# Side-chain preferences of a minibinder against ERI1 exoribonuclease 3

The target was the exonuclease domain of human ERI1 exoribonuclease 3.

Target sequence: FLVLDFEATCDKPQIHPQEIIEFPILKLNGRTMEIESTFHMYVQPVVHPQLTPFCTELTGIIQAMVDGQPSLQQVLERVDEWMAKEGLLDPNVKSIFVTCGDWDLKVMLPGQCQYLGLPVADYFKQWINLKKAYSFAMGCWPKNGLLDMNKGLSLQHIGRPHSGIDDCKNIANIM

Starting minibinder sequence: MSEFRSVFRSFLIILRSLYLRRNGNSPNAPRVQREFDRVFEAIENSDDDDEILETFFKLLRALR

Computed backbone of the complex, before any changes:
């Protein structure tokens, strides 16, 4: 399993386009649910290069963390290299992304790639929405995402809410 | 196995894990576990996607 949770530029009222600024992926063993490998990079935004105070307060990502970081195109190239290194591009190896909701892989990544004229790799086009699996198991929809899922399973929250890597750790702990 | 079956199997692994965390000690858990086992067996052994869906619907009824 490949756990992913983007953080992106944001404001109130919302800015357009939004841009990915944190790109975390955890590789989980499908049998043990243990973390086997981690990909984690910050991404430099280009359309709105200055993070808003709202975005920094929500995500904990400050300007210095994104300044000088690779572009999304370069990060996607490094993701593909990491996928190859982990043996995940082999057609005999079964893997799938897991996200909390559909936004990350249905809306955010395809939208930014379209804006930049970048292709979306085939492995980003299929994912499991953890909220849907949770709703089938628990009989209720987790309206507040990870907060509701952790509470419903009597799990403690790991780290900082709205940190991409910490949210990935919580998704992994729920699995 | 089709790509659909692989994705569906992965979903069921997560679904079973979530169910058992909350309901592993429920009186209904042995029945639900058997229905999971039937869906996984159908995914591995059946050539008929309709059979897989039928076993899944039995599982959904057991979850309720």

All structures and binding effects described here were computed, and would need experiments to confirm them.

## Binder helices 1 and 3

Trial 1 changed the binder's E to R at position 3 in helix 1, with F to R at position 57 and L to R at position 63 in helix 3. The starting design had no reliable placement on the target, so the original residues had no assignable contacts. The variant came out about level in the prediction and was not kept. Its placement remained equally uncertain.

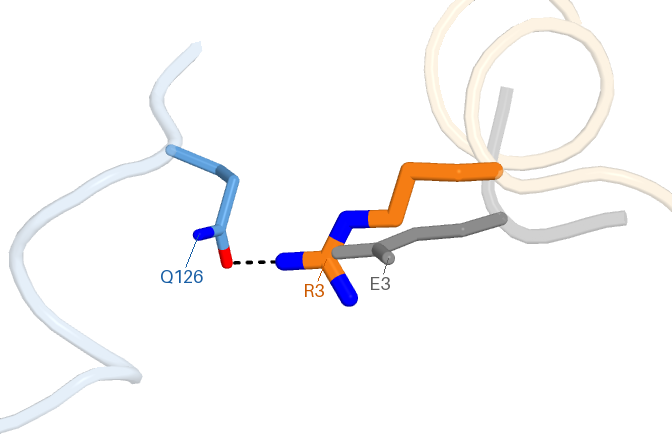
E to R at binder position 3 with target Q126, showing the old side chain in gray, the new one in orange and the target residue in blue. Here and below, any dashes link polar atoms that lie close in one sampled model; a bond that most other predictions lack is treated as absent in the text.

Trial 2, again from the unplaced starting design, changed L to F at position 15 in helix 1 and T to A at position 55 in helix 3. It came out slightly ahead in the prediction and became the best design so far. The binder now had a defined position, with F15 against target F136 and A137 and A55 making no consistent contact. The ring may have helped settle helix 1 on this nonpolar patch, although neither substitution was tested alone.

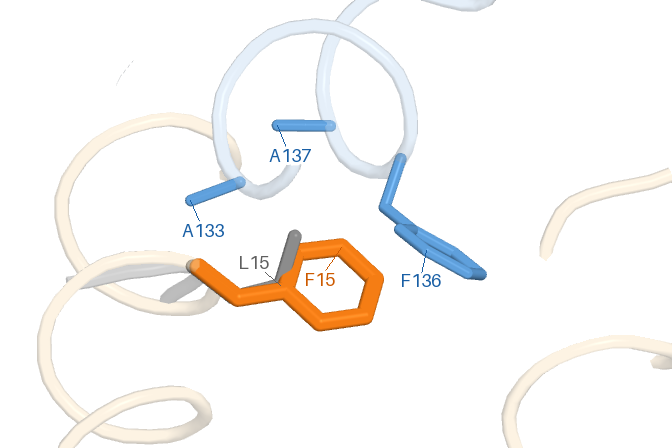
L to F at binder position 15, with target A133, F136 and A137.

Trial 3 changed E to R at position 3, V to T at position 7 and S to R at position 17. Along helix 1, E3 had hydrogen-bonded to target Q126, V7 had rested on target I96, and S17 had grazed target M175. The result was a better predicted binder, and all three substitutions were carried forward. R3 and T7 kept the same partners, though the bond to Q126 disappeared. R17 lay against target M33 and hydrogen-bonded to the backbone of target M175. Arginine's longer reach plausibly contributed, but its share could not be separated.

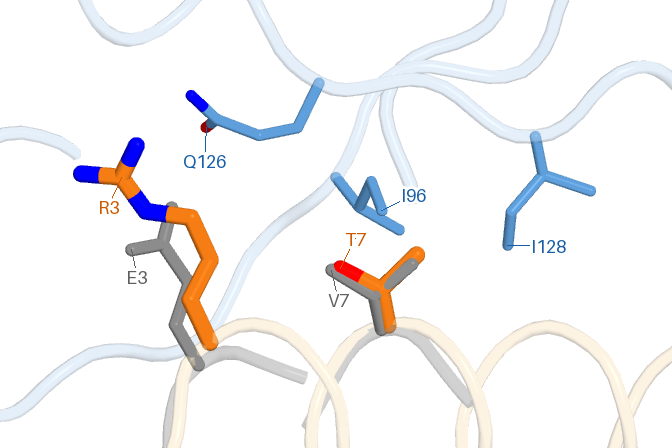
V to T at binder position 7 and E to R at position 3, with target I96, Q126 and I128.

## Helix 1 against the target helices

Trial 4 changed F to V at position 15, L to V at position 18 and R to I at position 21. F15 had touched target F136 and A137, and L18 target A133, Y134 and I174. R21 had lain against target L153 while hydrogen-bonding to the backbone of target N173 and I174. The substitutions were predicted to be tolerated, with no real gain, and were not retained. V15 added target A133, V18 shifted to target Y134, A137 and L153, and I21 kept only nonpolar contacts. A new hydrogen bond from binder R22 to target S154 may have offset those lost at position 21.

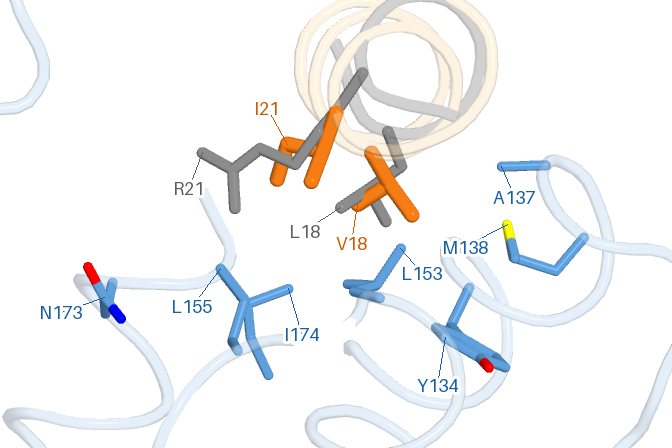
L to V at binder position 18 and R to I at position 21, with target Y134, A137, L153, N173 and I174.

Trial 5 changed F to E at position 11, F to I at position 15 and R to F at position 21. F11 had sat among target I128, K132, A133 and F136, with F15 and R21 placed as before. This variant fell far behind in the prediction and was discarded. It could no longer be placed reliably on the target. Putting a carboxylate into the largely nonpolar site of F11 was a likely cause, though the other substitutions could have contributed.

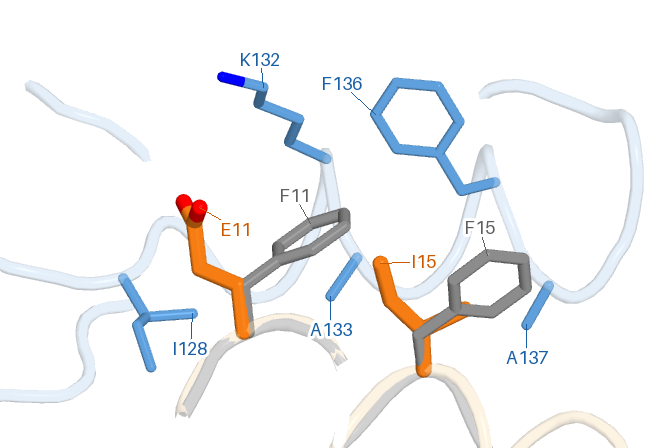
F to I at binder position 15 and F to E at position 11, with target I128, K132, A133, F136 and A137.

Trial 6 changed F to A at position 15, L to I at position 18 and L to E at position 60. F15 and, from helix 3, L60 had both touched target F136, while L18 had met target A133, Y134 and I174. The combination was predicted to be advantageous and became the best design so far. I18 kept the leucine's partners and added target A137, M138 and L153. A15 still touched target F136 and E60 only brushed it, while binder L59 and L63 now reached it. A smaller residue at 15 and a differently branched one at 18 may have let the helices seat more closely.

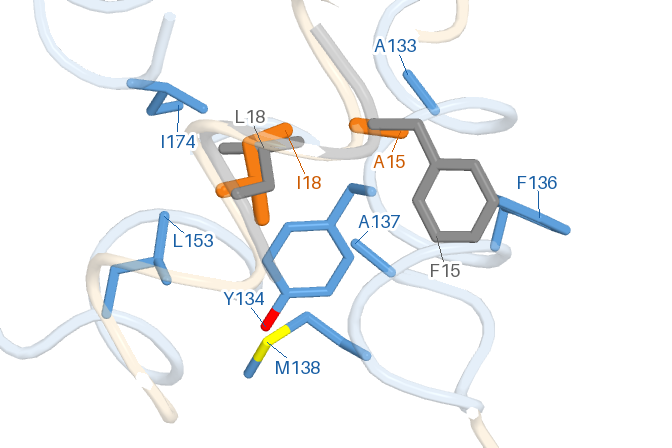
L to I at binder position 18 and F to A at position 15, with target A133, Y134, F136, A137, M138, L153 and I174.

Trial 7 restored two earlier residues, changing A to F at position 15 and R to S at position 17. A15 had contacted target F136, and R17 target M33 and M175. The variant was a much poorer predicted binder and was dropped. S17 kept the hydrogen bond to the target M175 backbone but lost the packing against both methionines, suggesting that the bond alone was insufficient. F15 regained target A137, yet binder L59 and L63 left target F136, as though the ring held helix 3 away.

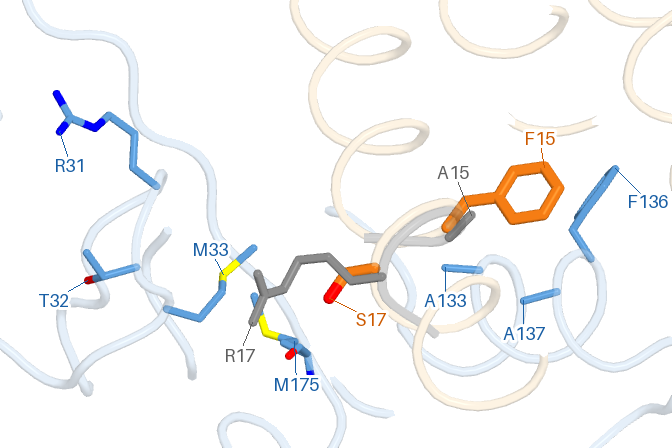
R to S at binder position 17 and A to F at position 15, with target M33, F136, A137 and M175.

## The rim around target A137 and M138

Trial 8 changed N to F at position 23 in helix 1 and E to D at position 41 in helix 2. N23 had only skimmed target A137 and M138, and E41 had no stable target partner. The design came out slightly ahead in the prediction, and both substitutions were kept. F23 rested on target M138, whereas D41 stayed uninvolved. Aromatic rings pair well with methionine, making F23 the more plausible contributor.

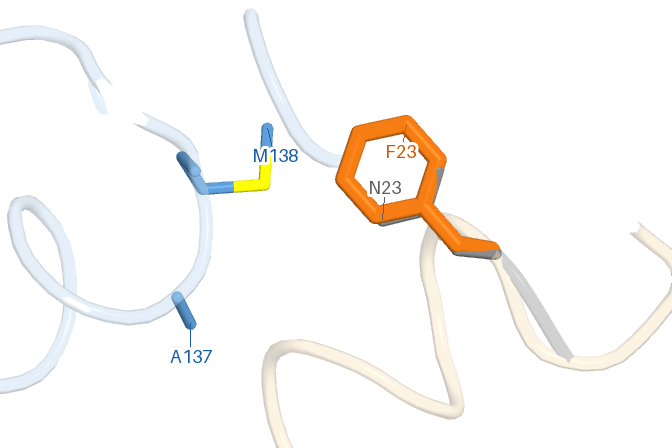
N to F at binder position 23, with target A137 and M138.

Trial 9 changed F to L at position 8, I to V at position 52 and L to R at position 63. Of the old residues, only L63 had consistently touched the target, at F136. A slightly better predicted binder resulted and became the best design so far. R63 lay against target A137, presumably through its aliphatic stem, and binder L12 reached target F136. L8 and V52 made no lasting target contact, so any effect of theirs was probably indirect.

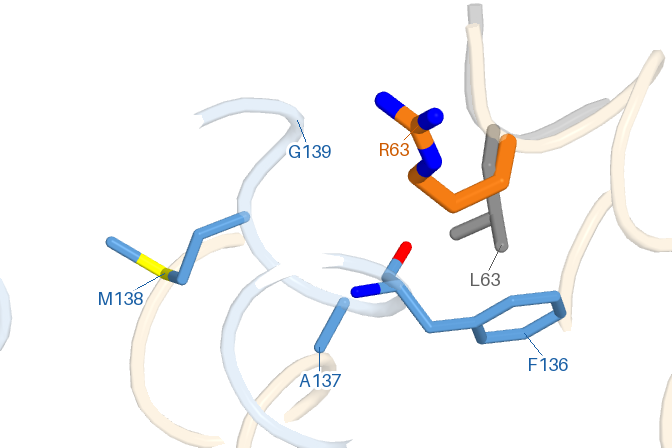
L to R at binder position 63, with target F136, A137, M138 and G139.

## Helix 1 from target F1 to L153

Trial 10 changed R to E at position 3, S to A at position 10 and A to L at position 15. R3 had contacted target Q126 and S10 target F1, while A15 now only brushed target A133, F136 and A137. The set was predicted to be strongly damaging and was rejected. E3 scarcely reached target Q126, and A10 stayed on target F1. L15 pressed against target F136 and A137, but binder F11 and L12 lost target F136, and binder I14 lost target A133. As in trial 7, bulk at position 15 may have displaced other contacts.

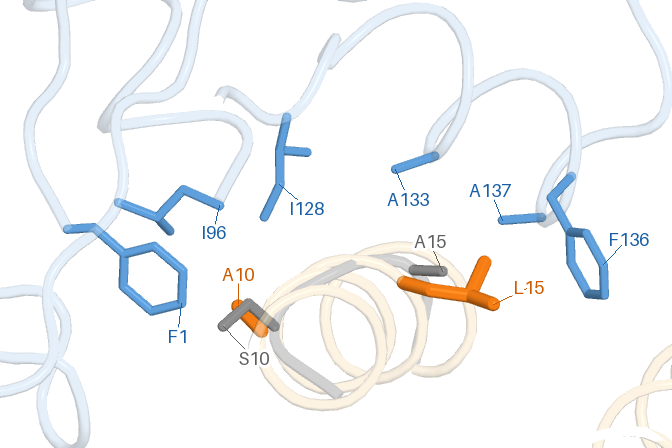
S to A at binder position 10 and A to L at position 15, with target F1, I96, A133, F136 and A137.

Trial 11 changed S to T at position 10 and R to Y at position 22, replacing residues that had touched target F1 and M138, respectively. The variant came out far behind in the prediction and was not kept. Both contacts persisted and T10 added target I96, but binder I13 lost target F1 and binder I14 lost target V98. Threonine's extra methyl group may have nudged the helix outward, although the loss of arginine at 22 could also have mattered.

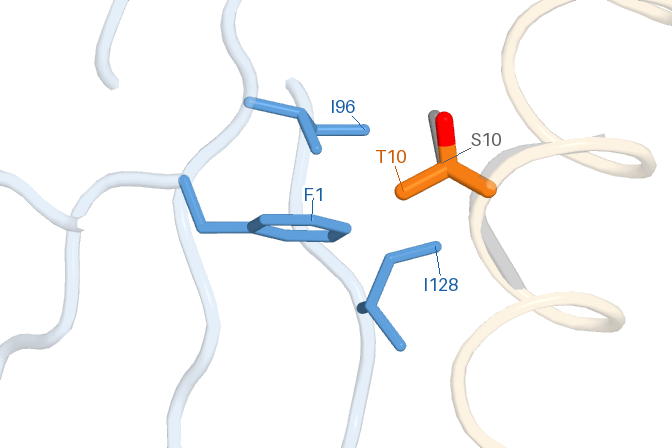
S to T at binder position 10, with target F1, I96 and I128.

Trial 12 changed F to W at position 11, K to R at position 58 in helix 3 and R to Q at position 64, the binder's last residue. Only F11 had engaged the target steadily, at I128, K132, A133 and F136. This was a poorer predicted binder, and the best design so far stood. W11 kept the same partners and the other new residues gained none, but binder L12 lost target F136 and binder I14 lost target V98. The larger indole probably fitted at its neighbors' expense.

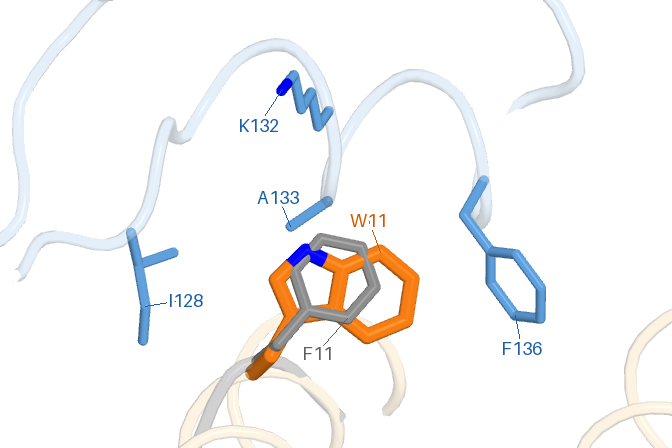
F to W at binder position 11, with target I128, K132, A133 and F136.

Trial 13 changed I to M at position 13, I to V at position 18 and F to W at position 56. I13 had touched target F1, I18 the target patch including Y134 and I174, and F56, in helix 3, target F136. The substitutions were predicted to be damaging and were set aside. M13 and W56 kept those partners, but V18 fell short of target I174, and binder L12 lost target F136. Valine, tolerated in place of leucine in trial 4, may have filled this site less well than isoleucine.

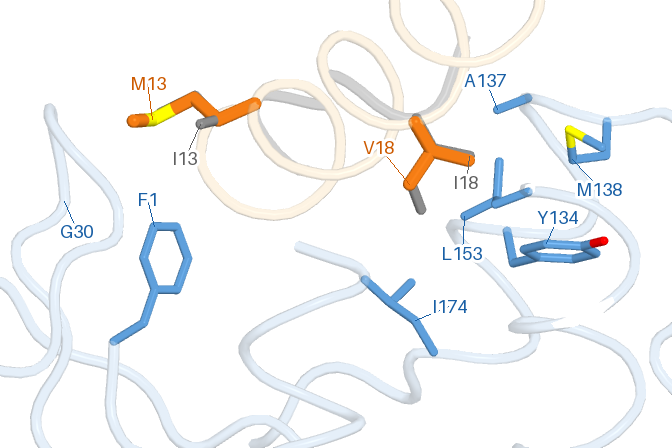
I to V at binder position 18 and I to M at position 13, with target F1, Y134, A137, M138, L153 and I174.

Trial 14 changed S to M at position 10, Y to V at position 19 and R to V at position 21. S10 had touched target F1 and Y19 target A137, while R21 had lain on target L153 and hydrogen-bonded to the backbone of target N173, I174 and M175. The variant fell far behind in the prediction and was discarded. M10 extended to target S95 and I96 and V19 kept its partner, but V21 disengaged and binder I18 lost target I174. Since isoleucine at 21 had been tolerated, lost packing there or crowding at 10 may have compounded the missing hydrogen bonds.

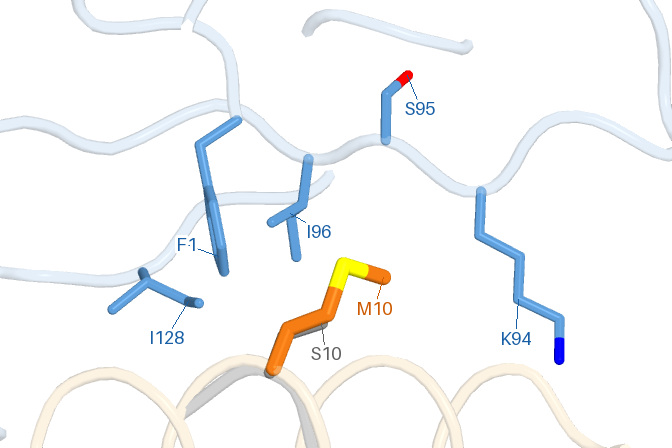
S to M at binder position 10, with target F1, K94, S95, I96 and I128.

## The interface as a whole

The best design overall came from trial 9 and also carried substitutions from trials 2, 3, 6 and 8. It was a far better predicted binder than the start, with a confidently modelled interface.

Final sequence: MSRFRSTLRSFLIIARRIYLRRFGNSPNAPRVQREFDRVFDAIENSDDDDEVLEAFFKLERARR

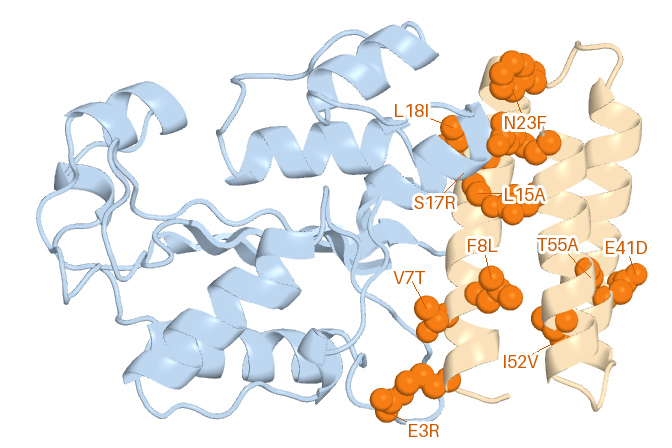
The final complex, with the target in pale blue, the binder in pale orange and side chains that differ from the start as orange spheres.

The predictions favored a closely fitted nonpolar face on binder helix 1: phenylalanine at 11 against target I128, K132, A133 and F136, isoleucine at 14 among target F1, V98 and M175, and isoleucine at 18 spanning target Y134, M138, L153 and I174. Arginines at 17 and 21 combined packing with hydrogen bonds to the target backbone from N173 to M175. Binder L12, F36, F56, L59 and E60 surrounded target F136, and an aromatic residue at 23 covered target M138.

Because substitutions were always made in groups, single-position preferences remained inferences. With that limit, the predictions favored keeping binder positions 10 and 15 small, as serine and alanine, and avoiding charge or extra bulk at 11 and shorter side chains at 17, 18 and, less clearly, 21. Larger side chains that gained contacts while their neighbors lost them generally accompanied poorer predicted binding.